Side-chain replacements in a minibinder against a BspA family protein

The binder covers a run of loops on a bacterial BspA family leucine-rich repeat surface protein, where acidic and hydrophobic side chains lie among exposed backbone groups. It has 91 residues and meets this surface mainly through helix 2, helix 3 and the following loop. All structures and outcomes here are computed predictions, not measurements.

Target sequence: MADNNRGVKMRDNKYVPETKEELKALVNDDAINLGDIDTSKITDMSKLFNATNRVDFSGIETWDVSHVKDMSYMFSDSSPFNHPIDSWDVSMVENMAGMFEDSAFNQPLEKWNVKNAENC

Starting binder: NRKREEEEAKTPEGRERQRERRKRRREKAIKIIRNQLEQKRETVRKEAKKEGRKPTREELLAGLLAKIPLYRFAFGTSIDVEELILEVLAQ

Folding the sequences together gives this model.
């Protein structure tokens, strides 16, 4: 039934990408709601939304990013992105260089524990 | 945009446009970071008020310093984050 899923496995009506490349293909498809993606297996999100044309980021706040190590340039040059993500557990992230470079992101990040980014 | 930057760097007028864009990006990042620091300051104040006290300058400073890696690295420019922290504390 979901024949245009680029071979990405599904569980409980969510896409379950196992690689960064599979995740990238999903987020580049504007018809896919980001909340329908289970990100728990992904450790590298570098450049995931770099220079994206996507305007609807609904559901991204529900992503499990607790295993992600690299968020470098994730939203770089992504002027549409200004969605709340304070709920993300970024404590494992080691690289967030340029994550918001050339973006209009301006949401609170009070809950973020960034101590592992200091060791870059 | 890398290609645009390479072509622009070939002329004095192009280099001036690049400098202005970098200045604008830096100013925008400074405004965002200052806003985030101000919000954190208010959070620390609100938490202390719930306990019936005013926060010390050391509490405010510690709260703001915990975010330094975020502000130094994530917004893509070299920003004197310590200076911004001191400005926010002086308000």
């Amino acid at each position: 039934m979901a024949d245009n899923n680029r071979g990405v496995k599904m569980r409980d009506n969510k896409y379950v990408p196992e690689t960064k490349e599979e995740l990238k293909a999903l987020v580049n498809d504007d018809a896919i709601n980001l909340g329908d993606i289970d990100t728990s297996k992904i450790t590298d999100m570098s450049k995931l939304f770099n220079a994206t044309n996507r305007v609807d980021f609904s559901g991204i706040e529900t992503w499990d990013v607790s295993h992600v190590k690299d968020m470098s340039y994730m939203f770089s040059d992504s002027s549409p992105f200004n969605h709340p993500i304070d709920s993300w557990d970024v404590s494992m992230v080691e690289n967030m260089a340029g994550m918001f470079e050339d973006s209009a992101f301006n949401q609170p990040l009070e809950k973020w524990n960034v101590k592992n980014a200091e060791n870059c | 945009n890398r290609k645009r930057e390479e072509e622009e760097a070939k002329t004095p007028e192009g280099r001036e446009r690049q400098r202005e864009r970098r200045k604008r990006r830096r100013e925008k990042a400074i405004k965002i970071i200052r806003n985030q620091l101000e919000q954190k300051r208010e959070t620390v104040r609100k938490e202390a008020k719930k306990e019936g006290r005013k926060p010390t300058r050391e509490e405010l400073l510690a709260g703001l310093l915990a975010k330094i890696p975020l502000y130094r690295f994530a917004f893509g420019t070299s920003i004197d984050v310590e200076e911004l922290i001191l400005e926010v504390l002086a308000q």

Each trial makes replacements in the reference, the best binder so far.

1. Q: The binder's loop residue Phe75 rests against target Phe100. Is Phe75Met at least as good as the reference?

A: No, it is predicted to fall short, with no reliable binding pose. A flexible methionine may cover Phe100 less well than an aromatic ring does.

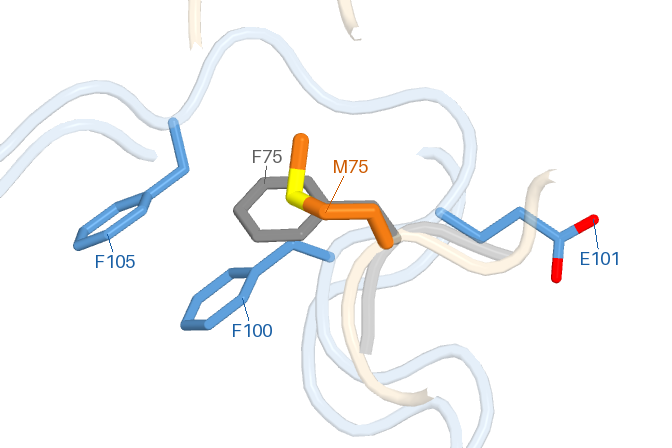
Phe75Met near target Phe100, Glu101 and Phe105, with the old side chain gray, the new one orange and target residues blue. Throughout, dashed lines are the polar contacts of just the one model drawn; the text follows the consensus of the predictions, so the two can differ.

2. Q: Gln39 in helix 2 grazes target Pro108 and Glu110. Loop residue Ala74 touches target Phe100 and makes backbone hydrogen bonds with Met99, Phe100 and Glu101. How do Gln39Ile and Ala74Met alter the interaction?

A: The predicted interaction is diminished, and the pose becomes uncertain. Either replacement could be responsible.

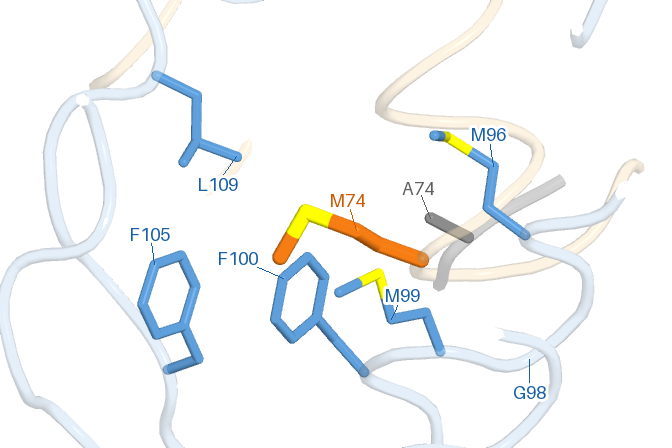
Ala74Met, laid onto the reference pose, near target Met99 and Phe100.

3. Q: Ala74 lies against the target backbone around Phe100. Is Ala74Leu alone worth synthesizing for tighter binding?

A: No, it is expected to bind worse, and no clear pose emerges. The larger side chain probably holds the paired backbones apart.

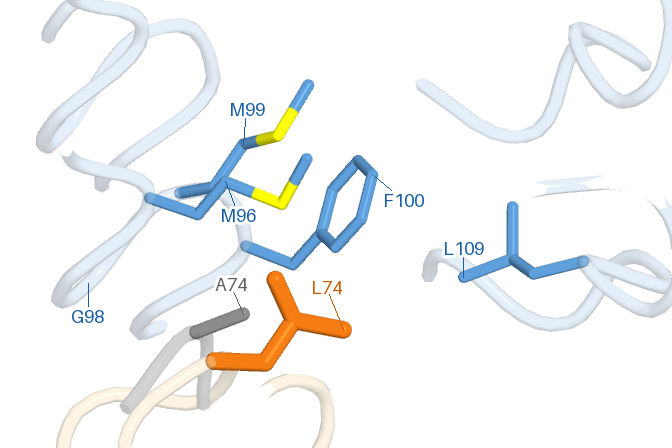
Ala74Leu near target Met96, Met99 and Phe100.

4. Q: Gln36 in helix 2 hydrogen-bonds to the backbone of target Gln107 and Leu109. Does Gln36Arg measure up to the reference?

A: No, predicted binding falls short and the placement is unreliable. Glutamine's amide both donates and accepts hydrogen bonds, a pairing that the longer, donor-only arginine probably cannot reproduce.

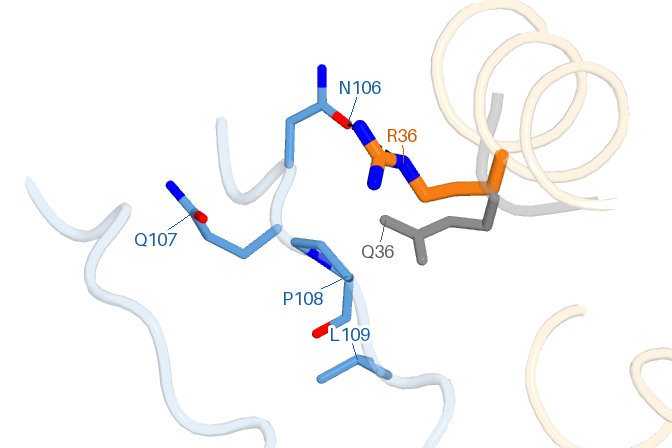
Gln36Arg near target Gln107, Pro108 and Leu109.

5. Q: Arg72 in helix 3 has no lasting contact with the target. What does Arg72Glu do to the interaction?

A: It weakens the modelled interaction and leaves the pose unsettled. Direct contacts do not explain this, though added negative charge may be unwelcome near an acidic surface.

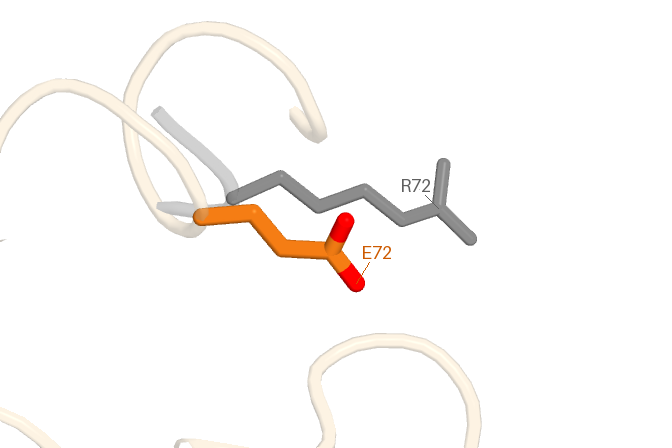
Arg72Glu, with no target residue close enough to draw.

6. Q: In helix 3, Ala66 brushes target Val114, and the backbone of Phe73 hydrogen-bonds to that of target Gly98. Is Ala66Ile with Phe73Ile worth making?

A: No, it is predicted to bind worse, without a dependable pose. Isoleucine branches close to the backbone and might disturb the helix at either site.

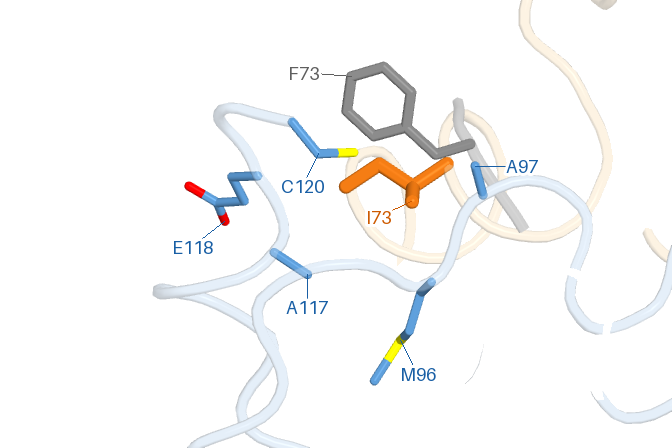
Phe73Ile near target Met96, Ala97, Glu118 and Cys120.

7. Q: Lys28 in helix 2 lightly touches target Ser103. Is Lys28Gly as good as the reference?

A: Yes, predicted binding roughly matches it, and the reference stays. Gly28 makes no persistent contact, suggesting that the lysine contributes little in this design.

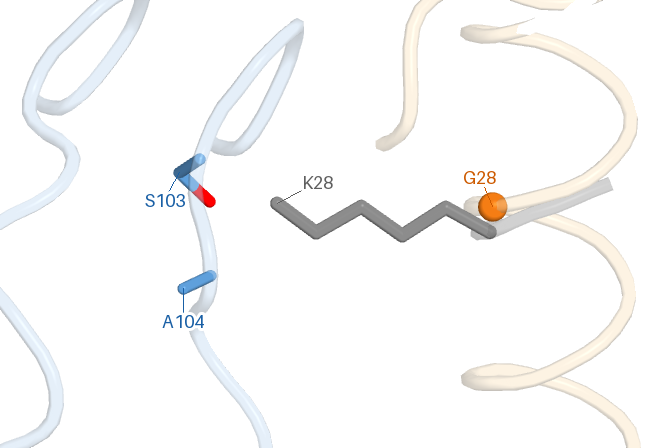
Lys28Gly near target Ser103 and Ala104.

8. Q: In helix 2, Arg25 lies against target Asp102 in a salt bridge, and Ile32 rests on target Asn106. How do Arg25Tyr and Ile32Leu change the interaction?

A: The computed interaction is diminished, with no convincing pose. Losing the salt bridge may matter, but the two effects cannot be separated here.

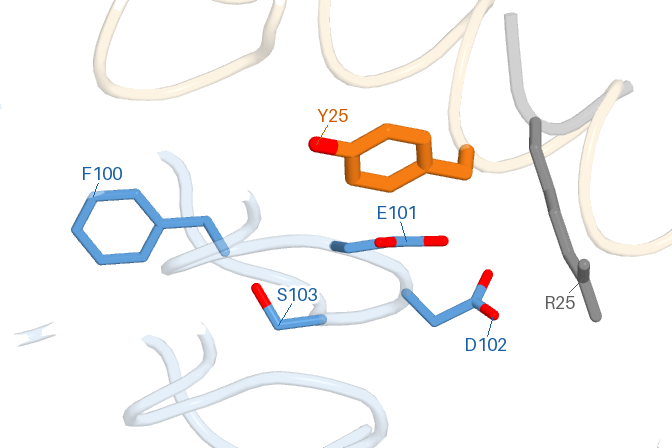
Arg25Tyr near target Glu101, Asp102 and Ser103.

9. Q: Lys28 skims target Ser103, while Ala74 pairs with the target backbone. Does Lys28Glu with Ala74Val merit synthesis?

A: No, weaker binding is expected, and the placement is doubtful. Valine may crowd the backbone pairing, or glutamate may repel the target's acidic residues.

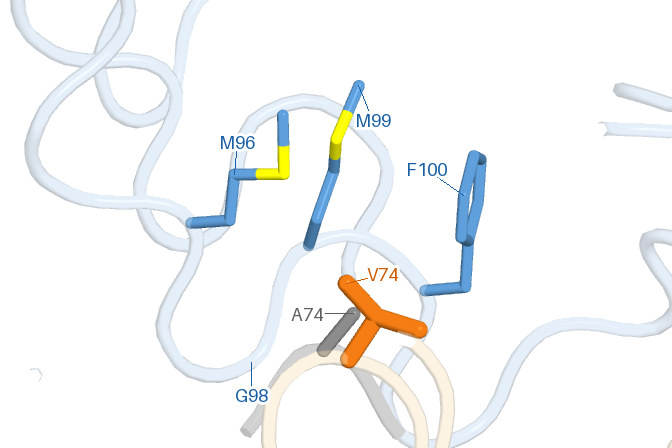
Ala74Val near target Gly98, Met99 and Phe100.

10. Q: Ala74 and Phe75 both contact target Phe100. Does Ala74Gln with Phe75Arg at least equal the reference?

A: No, it falls short in the prediction and finds no settled pose. Long polar side chains probably suit this hydrophobic patch poorly.

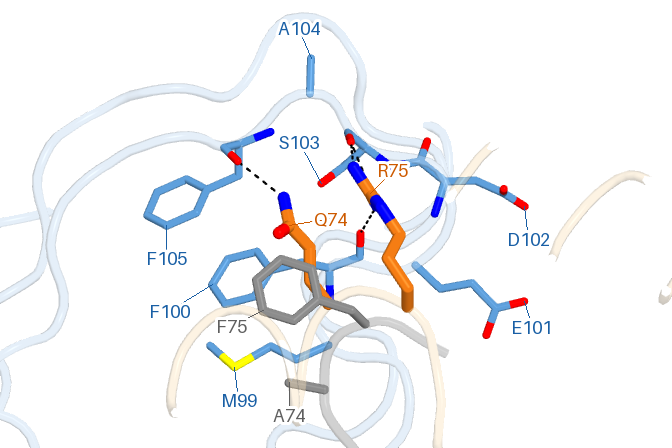
Ala74Gln and Phe75Arg near target Phe100, Glu101 and Phe105.

11. Q: Gln39 only just reaches target Pro108 and Glu110. How does Gln39Tyr affect the interaction?

A: The predicted interaction is enhanced, and this becomes the reference. Tyr39 presses against both residues, and binder Lys40 gains a salt bridge with target Glu110. The flat ring likely gives the proline a broader surface to lie against.

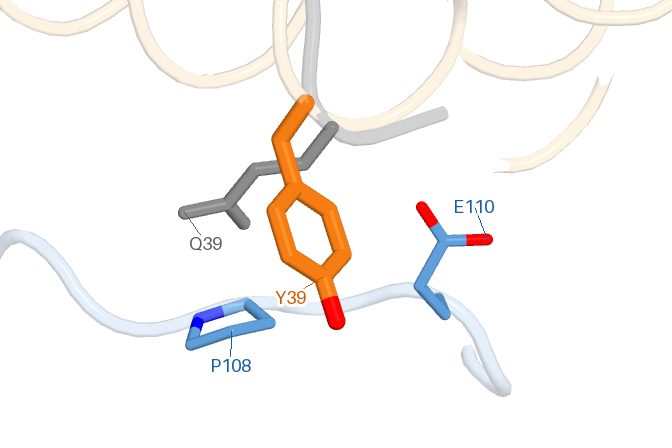
Gln39Tyr near target Pro108 and Glu110.

12. Q: Arg25 pairs with target Asp102, and Phe75 leans on target Phe100. Is Arg25His with Phe75Leu worth synthesizing?

A: No, it is predicted to bind far worse, with no trustworthy pose. Giving up both a salt bridge and an aromatic contact could explain the large loss.

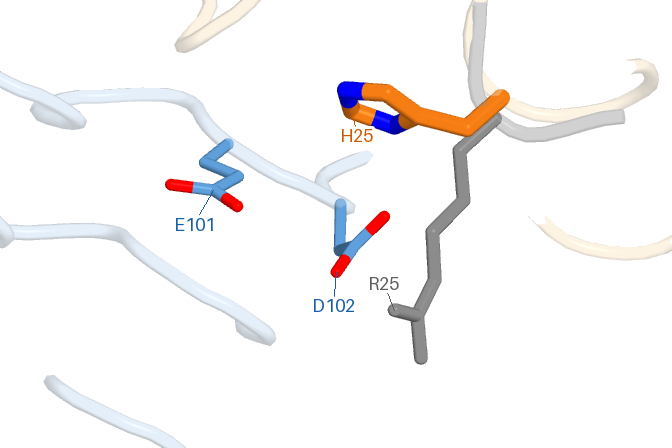
Arg25His near target Glu101 and Asp102.

13. Q: Phe75 sets its ring against target Phe100. Does Phe75Trp clear the bar set by the reference?

A: Yes, predicted binding far surpasses it, making this the new reference. Trp75 keeps the Phe100 contact, and binder Lys67 gains one with target Val114. Given methionine's result, a broad aromatic face is probably what helps.

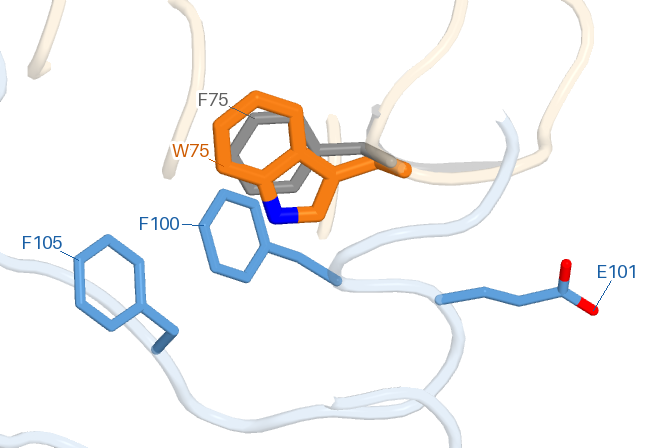
Phe75Trp near target Phe100, Glu101 and Phe105.

14. Q: In helix 3, Ala66 grazes target Val114, and Leu70 nestles against target Leu109 and Trp112. How do Ala66Ile and Leu70Ile alter the interaction?

A: The modelled interaction is greatly diminished. Ile66 makes no stable contact, and Ile70 keeps Leu109 but trades Trp112 for Val114. Binder Trp75 gains target Phe105, but binder Lys67 loses target Trp112 and Val114, and binder Pro69 loses target Ala117. Together the replacements may unseat helix 3.

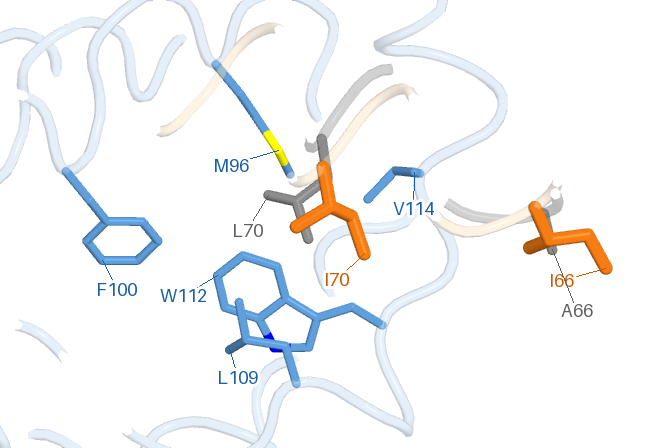
Leu70Ile and Ala66Ile near target Leu109, Trp112 and Val114.

15. Q: Asn1, at the binder's tip, brushes target Asp77, and Ile32 now only skims target Phe105 and Asn106. Is Asn1Arg with Ile32Val worth making?

A: Probably not; predicted binding looks about the same, so the reference stays. Arg1 forms a salt bridge with target Asp102 and Val32 rests on Asn106, but binder Leu70 loses target Leu109. The gains and the loss may cancel.

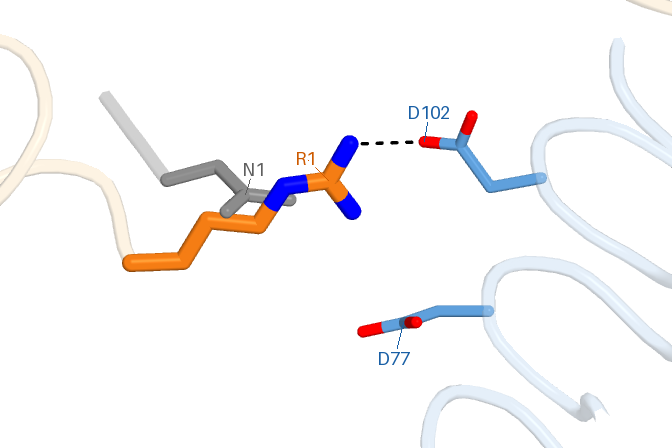
Asn1Arg near target Asp77 and Asp102.

16. Q: Arg25 forms a salt bridge with target Asp102. Lys67 in helix 3 lies along target Glu110, Trp112 and Val114, hydrogen-bonding to the Glu110 backbone. Does Arg25Trp with Lys67Leu measure up to the reference?

A: Yes, it surpasses it in predicted binding, and both are carried forward. Trp25 spreads across target Glu101, Asp102 and Ser103, while Leu67 keeps the lysine's packing partners. Binder Lys40 now lies against Glu110 and bonds to its backbone. Broader packing may outweigh the costs: the Asp102 salt bridge goes, binder Ala74 loses its bond to Glu101, and binder Arg2 nears the like-charged target Lys47.

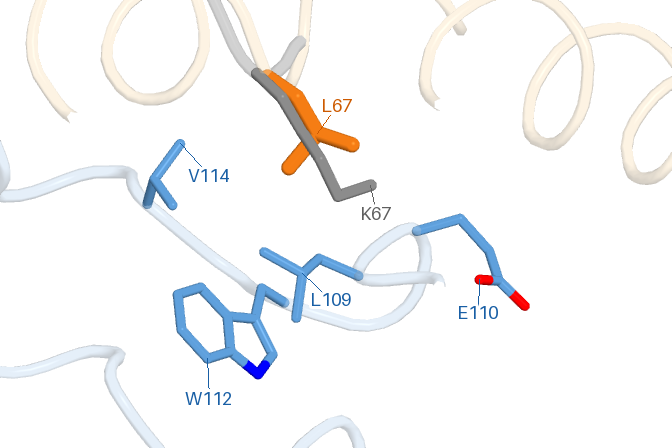
Lys67Leu near target Glu110, Trp112 and Val114.

17. Q: In helix 2, Ile32 rests on target Asn106, and Arg41 has no consistent target contact. What do Ile32Leu and Arg41Lys do to the interaction?

A: They enhance the predicted interaction, and both are kept. Leu32 still meets Asn106, and Lys41 remains free. Binder Lys28 gains a hydrogen bond to the target Ser103 backbone, and binder Thr43 one to target Glu110. Helix 2 may sit better, though neither replacement can be credited alone.

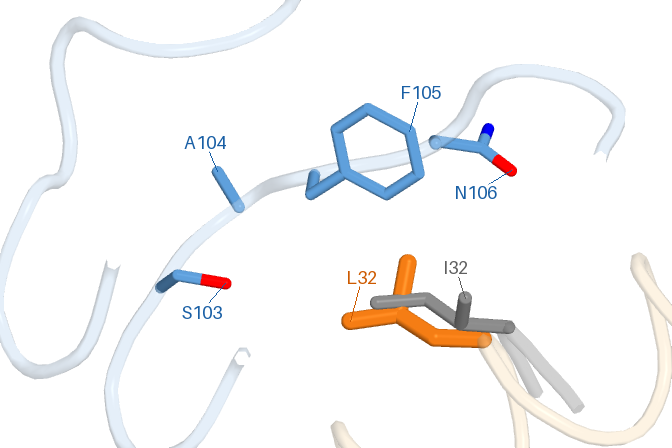
Ile32Leu near target Phe105 and Asn106.

The best design carries Arg25Trp, Ile32Leu, Gln39Tyr, Arg41Lys, Lys67Leu and Phe75Trp. It is predicted to bind far better than the start, with a confidently modelled interface.

Final binder: NRKREEEEAKTPEGRERQRERRKRWREKAIKLIRNQLEYKKETVRKEAKKEGRKPTREELLAGLLALIPLYRFAWGTSIDVEELILEVLAQ

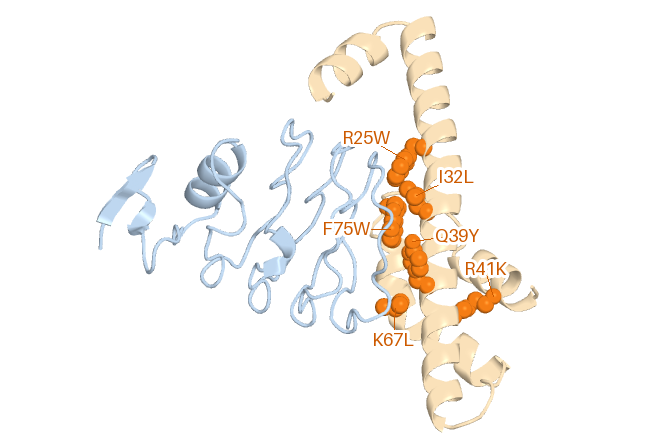
The final complex, with the target pale blue, the binder pale orange and side chains that differ from the start as orange spheres.

The predictions favor a binder that lays broad aromatic side chains on this target. The clearest cases are tryptophan at binder position 75, against target Phe100, and tyrosine at 39, against target Pro108. They also favor keeping a small Ala74, which with binder Phe73 pairs with the target backbone from Gly98 to Phe100, and keeping the Gln36 amide for the backbone of target Gln107 and Leu109.

Paired replacements give less direct support for tryptophan at 25, over target Phe100 to Ser103, and leucine at 32, on target Asn106. Context may matter, since tyrosine at 25 with leucine at 32 fares worse in the starting design. On helix 3, the favored design uses nonpolar Leu67, Pro69 and Leu70 to cover target Leu109, Trp112 and Val114.

The predictions argue against bulk at binder position 74, nonaromatic residues at 75, arginine at 36, glutamate at 72, and isoleucines at 66 and 70 together.